# Designing a minibinder for a Bacillota phosphoesterase

The target is a phosphoesterase from Bacillota.

Target sequence: MRIGVVSDSHGRMDFLRDAVKEMREIDLLLHAGDHYKDALDLAKELTIPVYAVAGNCDWHVNGPDEEVIEVAGRKILLTHGHSYNVKSGNDRLIEKIKKGNYDLIVYGHTHIPEVLPVGSAFIFNPGSIAKPRRGNTRTYGIVELKNYGLQPYIKEISG

Starting minibinder: QDFRRFNRLINFLFRYVYRRKSYDPEVIREALARMVRRYPGATPEEARRARRWFLRIIRRLQQ

Co-folded model of the target and the binder:
């Protein structure tokens, strides 16, 4: 099972569409916020499930702050991360993954890609598809979900 | 929002089989039947998409 992961698209539907095309065959798409509307619009173009959350820049949006996704015996938390103060470090997400027994936490907000193992679980940020921080490129994530493991990894957008 | 309803159907189906720890055809059929009863606001198209996606993923997981 392949999961596509994007975040912080900030209205750039062109970058979102390009990223999904590069992902090829994905079974599921996660959008970690900023903007929730970008995920809504993208979902109209796709036939797979799209899970999305509201980010800190999502004003007047009736979207969830978090989503819990339970697929293939794995438990995934999708959050934007701003409510966990992720710009100051990962301590709150590390506590959350342990207390909630998540296999994966997907977050955004920092615009910096990250793969952080926590025991057999992962805290994962795909970076920004639109507005990377200094020293980074536009990125997205792929999560491979197999019988014997879950593996997130970062992909840089070509071009 | 159509994709929110679709997501709820998917979540229901996987939670049902996860709690029973079984991919037997009878469990799958009952999950699909219960999904339709639990979410009567879902359109026939949404239900068919959810069923098609669910069965595809279950087949991949059993290989």
């Amino acid at each position: 099972m392949r999961i596509g992961v994007v975040s912080d698209s900030h209205g750039r539907m062109d970058f979102l569409r390009d990223a999904v095309k590069e992902m090829r065959e994905i079974d599921l798409l996660l959008h970690a916020g900023d903007h929730y509307k970008d995920a809504l619009d993208l979902a109209k173009e796709l036939t797979i499930p799209v899970y999305a959350v509201a980010g800190n820049c999502d004003w007047h949006v009736n979207g969830p702050d978090e989503e819990v996704i339970e697929v293939a015996g794995r438990k995934i938390l999708l959050t934007h991360g701003h409510s966990y103060n992720v710009k100051s470090g990962n301590d709150r997400l590390i506590e959350k993954i342990k207390k909630g027994n998540y296999d994966l936490i997907v977050y955004g907000h920092t615009h910096i890609p990250e793969v952080l193992p926590v025991g057999s679980a992962f805290i994962f940020n795909p970076g920004s598809i639109a507005k990377p921080r200094r020293g980074n490129t536009r990125t997205y994530g792929i999560v491979e979900l197999k019988n014997y493991g879950l593996q997130p990894y970062i992909k840089e957008i070509s071009g | 929002q159509d994709f929110r309803r679709f997501n709820r159907l998917i979540n229901f189906l996987f939670r049902y089989v996860y709690r029973r720890k079984s991919y037997d055809p009878e469990v799958i059929r009952e999950a699909l039947a219960r999904m339709v009863r639990r979410y009567p606001g879902a359109t026939p198209e949404e239900a068919r998409r959810a069923r098609r996606w669910f069965l595809r993923i279950i087949r991949r997981l059993q290989q």

Every structure and binding outcome described here is a computational prediction, not a measurement.

## Round 1: F14L

Binder F14, in helix 1, packs against target V71 and A72. What does a smaller hydrophobic side chain do here?

Prediction: The effect is positive, and F14L enters the baseline. Leucine keeps only V71, while binder Y18 gains contact with target E70. The smaller residue may let the helix settle better.

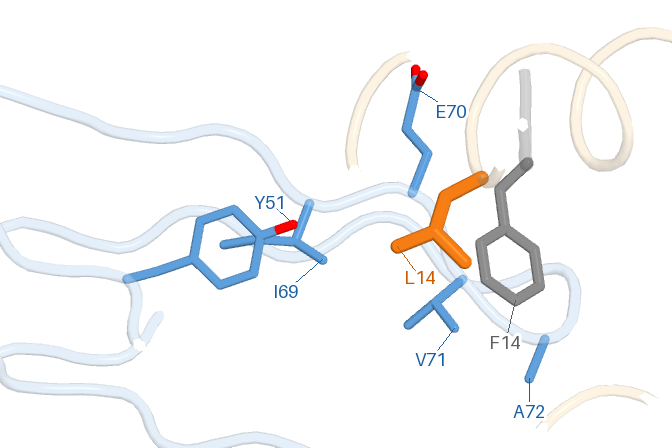
F14L near target V71 and A72, with the old side chain gray, the new one orange and target residues blue. Each close-up shows one of several predicted models, with close polar atoms joined by dashes; the text goes by what most predictions agree on, which may be fewer bonds.

## Round 2: F3M, I10F, R60K

Binder F3 sits against target Y36, L40, A43 and V50, and I10 touches P49. In helix 3, R60 forms salt bridges with target E25 and D27. How do three conservative swaps fare?

Prediction: Together they have a positive effect and are carried forward. M3 occupies the same hydrophobic patch, F10 additionally reaches target L28 and Y51, and K60 retains the D27 bridge. Broader packing may help, though no mutation can be credited alone.

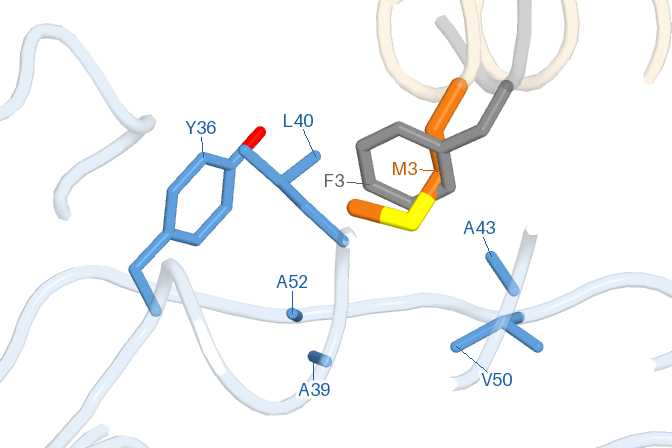
F3M beside target Y36, L40, A43 and V50.

## Round 3: R4I, F10R, R15E

Binder R4 hydrogen-bonds to the backbone of target N62, F10 covers L28, P49 and Y51, and R15 rests on E70. What if all three change chemistry?

Prediction: The effect is strongly negative, with no reliable binding pose. Plausible causes include a lost hydrogen bond, a charge on a hydrophobic surface and repulsion from target E70.

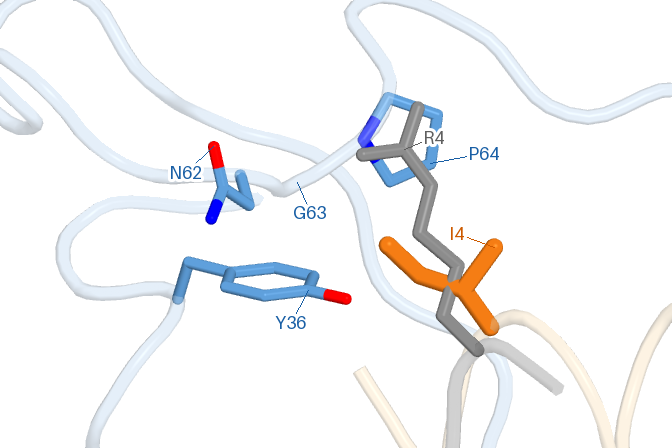
R4I near target Y36, N62, G63 and P64.

## Round 4: Y18F

Binder Y18 lies against target E70, G73 and R74. Does its hydroxyl matter?

Prediction: Removing it has a large negative effect. F18 touches only G73, suggesting that this charged edge of the target prefers a ring bearing a polar group.

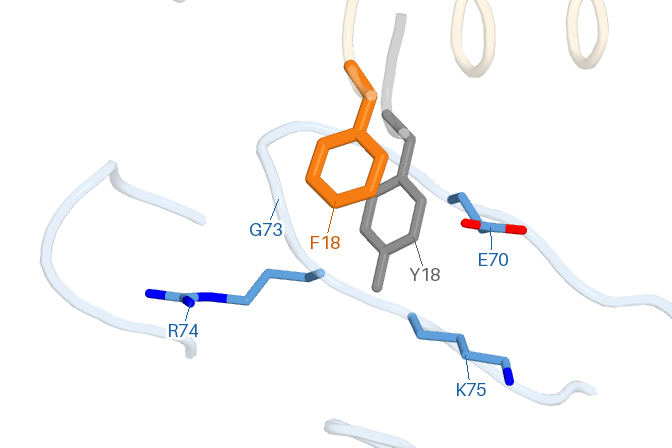
Y18F near target E70, G73 and R74.

## Round 5: M3V, Y18N, W53Q

Binder M3 fills the patch around target L40, Y18 meets E70, G73 and R74, and W53 in helix 3 lies along T47, I48 and P49. Can smaller residues do these jobs?

Prediction: The result is sharply negative, and the binder has no dependable placement. Shrinking all three probably removes too much packing surface.

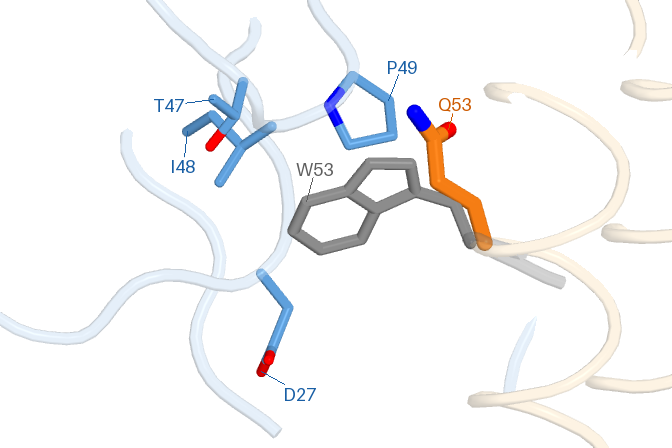
W53Q near target T47, I48 and P49, with the variant laid onto the earlier design's pose.

## Round 6: F6Y

Binder F6 packs against target P49. What happens when it gains a hydroxyl?

Prediction: A strongly negative effect follows. Y6 makes no stable target contact, and binder F10 loses target L28 and Y51. The hydroxyl may be hard to accommodate at this nonpolar spot.

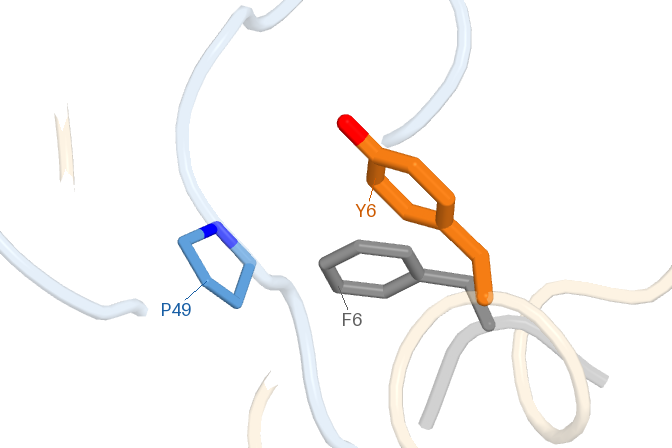
F6Y beside target P49.

## Round 7: M3D, R4Q, K60R

Binder M3 contacts the hydrophobic patch, R4 the loop from target N62 to P64, and K60 target D27. How does the interface respond to an acid, an amide and a return to arginine?

Prediction: The combination is heavily negative, leaving the pose uncertain. M3D is the likeliest culprit, since burying a charge against target L40 and V50 is costly, but it is not tested alone.

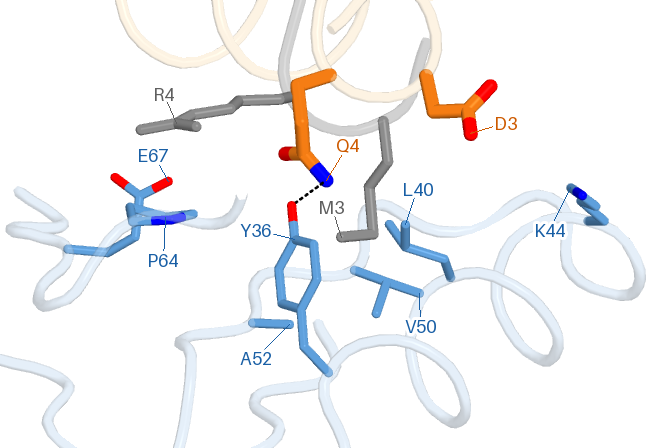
R4Q and M3D near target Y36, L40, V50 and P64.

## Round 8: F10S, N11T, Y18H

Binder F10 packs on target L28, P49 and Y51, N11 hydrogen-bonds to Y51 and E67, and Y18 touches E70, G73 and R74. What do smaller polar residues offer?

Prediction: The effect is positive, and all three join the baseline. S10 and T11 both hydrogen-bond to target Y51, while H18 keeps a polar ring against E70 and G73. Binder Q1 also gains contacts with target K44, L46 and T47. The helix may seat better, though the individual contributions are unresolved.

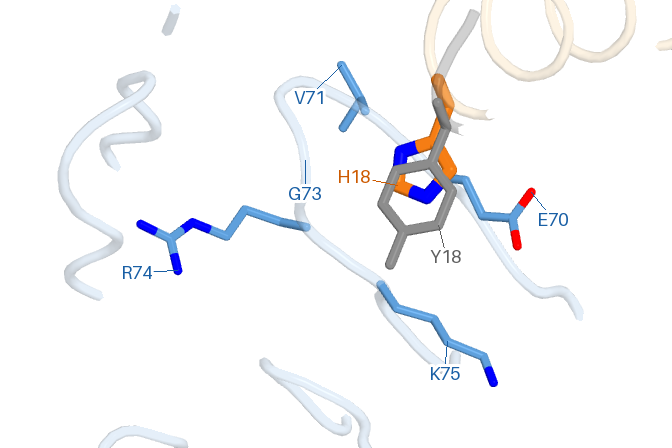
Y18H near target E70, G73 and R74.

## Round 9: S10M

Binder S10 touches target P49 and hydrogen-bonds to Y51. Can methionine take its place?

Prediction: The swap is strongly negative. M10 only grazes both residues, and binder Q1 loses its new contacts. Size alone is an unlikely explanation, as an earlier baseline carried phenylalanine here. Methionine seems to supply neither serine's hydrogen bond nor the ring's packing.

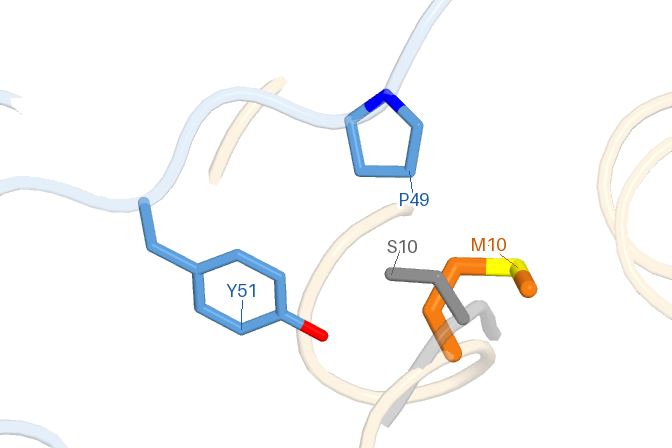
S10M beside target P49 and Y51.

## Round 10: R15E

Binder R15 forms a salt bridge with target E70. What does reversing the charge do?

Prediction: It has a negative effect. The pose shifts, and E15 hydrogen-bonds to the backbone of target A72 and G73 but remains near E70. Replacing attraction with repulsion probably outweighs those new bonds.

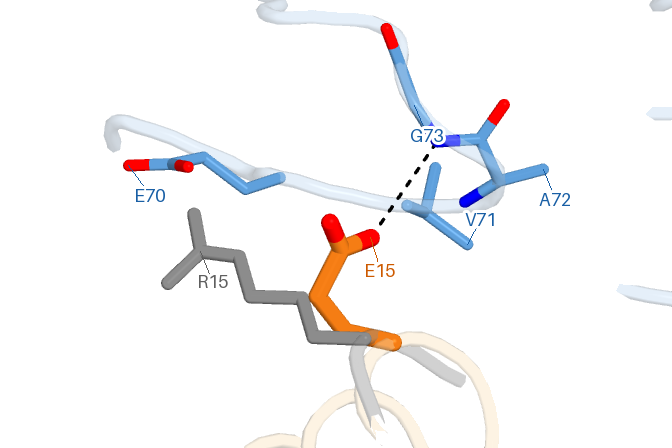
R15E near target E70, A72 and G73, with the old binder laid onto the new pose.

## Round 11: T11M, R19H, Y23F

Binder T11 hydrogen-bonds to target Y51. R19 just brushes target E70, as loop residue Y23 does A72 and N147. How does this trio of mutations fare?

Prediction: The net effect is negative. M11 packs against target Y51, I69 and E70, while H19 and F23 make no lasting contact. The added packing may not repay T11's lost hydrogen bonds, although the other mutations could contribute.

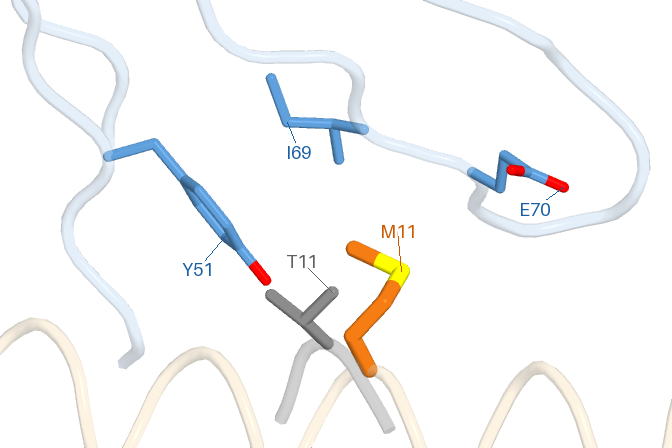
T11M beside target Y51, I69 and E70.

## Round 12: S10D

Binder S10 sits by target P49 and bonds to Y51. Will another small polar residue serve?

Prediction: Aspartate's effect is severely negative, and no trustworthy pose emerges. A charged group is probably too costly to strip of water against these two rings.

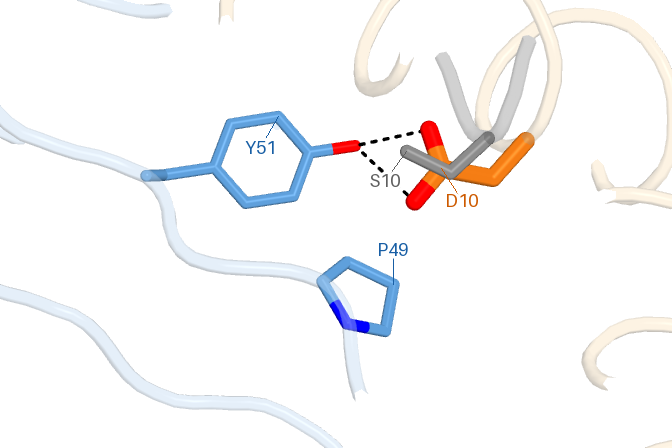
S10D near target P49 and Y51.

## Round 13: N7A

Binder N7 hydrogen-bonds to the backbone of target V50 and packs against Y51. What if it is trimmed to alanine?

Prediction: The effect is negative. A7 still touches Y51 but cannot make the side-chain hydrogen bond, which likely helps fix helix 1 along the target strand.

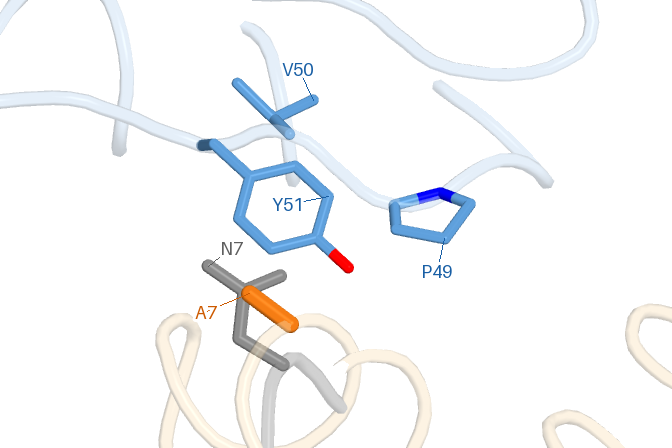
N7A beside target P49, V50 and Y51.

## Round 14: D2N, E46M, L61M

Binder D2 and E46 have no consistent target partners. L61 packs on target M1 and A72, and its backbone hydrogen-bonds to N147. What comes of changing all three?

Prediction: The outcome is negative. Binder N2 and M46 remain unengaged, and M61 keeps only target A72. Leucine's branched shape may fit better, but removing two acidic residues could also matter.

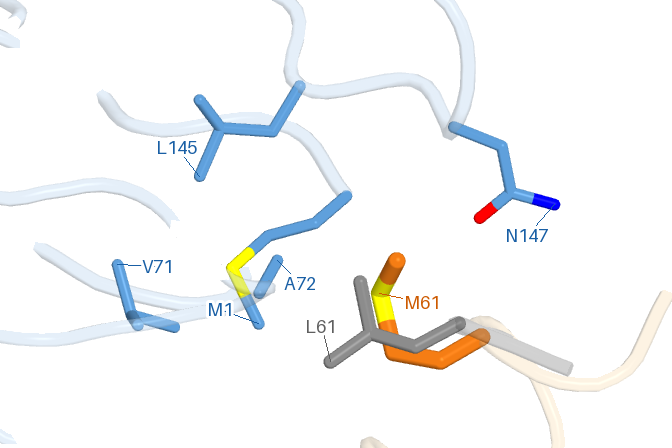
L61M near target M1, A72 and N147.

## Round 15: Y23N, K60L, L61Y

Binder Y23 skims target A72 and N147, K60 pairs with D27, and L61 contacts M1, A72 and N147. How do these substitutions play out?

Prediction: Their joint effect is strongly negative. N23 has no regular partner, L60 scarcely reaches target D27, and Y61 engages only M1. Losing both the salt bridge and the A72 packing may loosen helix 3.

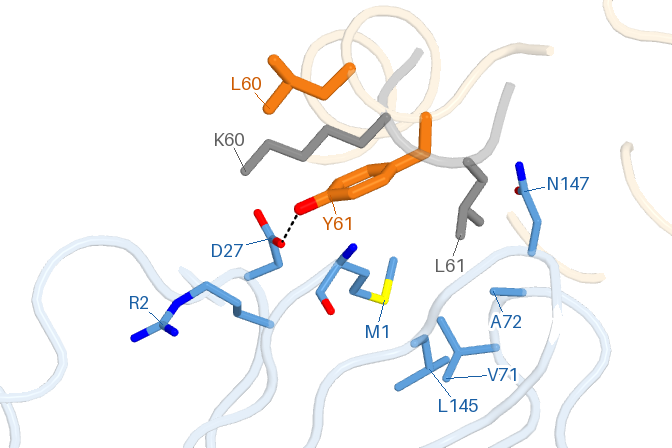
L61Y and K60L near target M1, D27, A72 and N147.

## Round 16: Q1L, R4Y, K60I

Binder Q1 hydrogen-bonds to the backbone of target K44, L46 and I48. R4 bonds to target Y36 and N62, and K60 pairs with D27. Can more hydrophobic residues stand in?

Prediction: The effect is negative. L1 makes backbone hydrogen bonds to target A43 and K44, Y4 has no persistent contact, and I60 packs on M1 instead of D27. The lost polar side-chain interactions are a plausible cause.

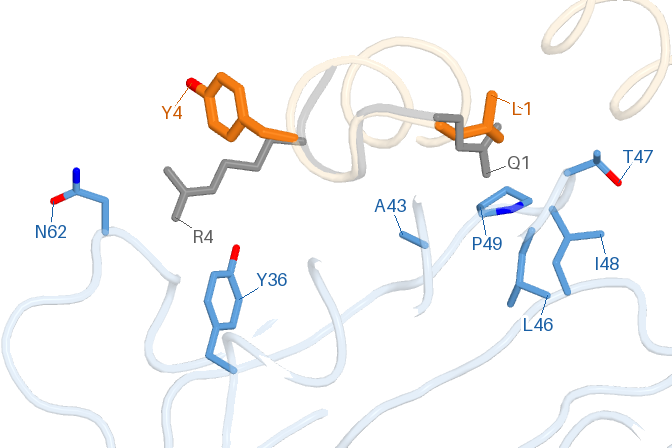
Q1L and R4Y near target Y36, A43, L46 and N62.

## The final design

The best design overall comes from round 8 and carries F3M, I10S, N11T, F14L, Y18H and R60K. It is predicted to be far better than the start, with a confidently modelled interface.

Final sequence: QDMRRFNRLSTFLLRYVHRRKSYDPEVIREALARMVRRYPGATPEEARRARRWFLRIIRKLQQ

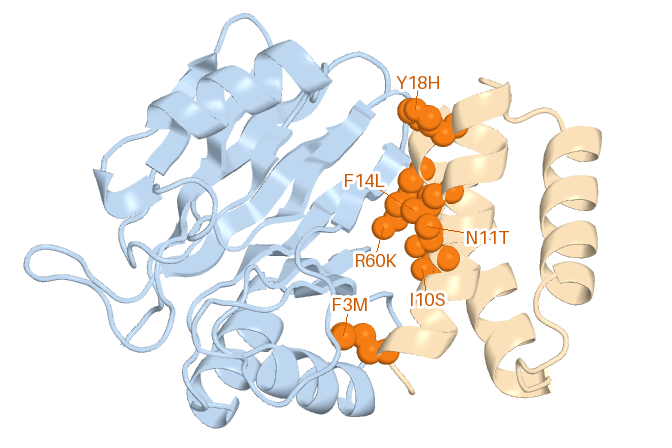
The final complex, with the target pale blue, the binder pale orange and side chains that differ from the start as orange spheres.

## What this target wants

Along binder helix 1, the predictions favor a sizeable hydrophobic residue at position 3 for the patch around target L40, phenylalanine at 6 against P49, and leucine at 14 against V71. Between them, neutral hydrogen-bonding residues at 7, 10 and 11 suit target V50 and Y51. Position 15 prefers a positive charge facing target E70, and 18 a polar ring.

Evidence elsewhere comes from combined mutations and is less certain. It favors keeping binder Q1 and R4 for their hydrogen bonds, W53 over target P49, a basic residue at 60 for D27, and L61 against M1 and A72.

The predictions argue against acids at binder positions 10 and 15, and probably at 3. They also disfavor methionine at 10, alanine at 7, a hydroxyl on the ring at 6, and a purely nonpolar ring at 18.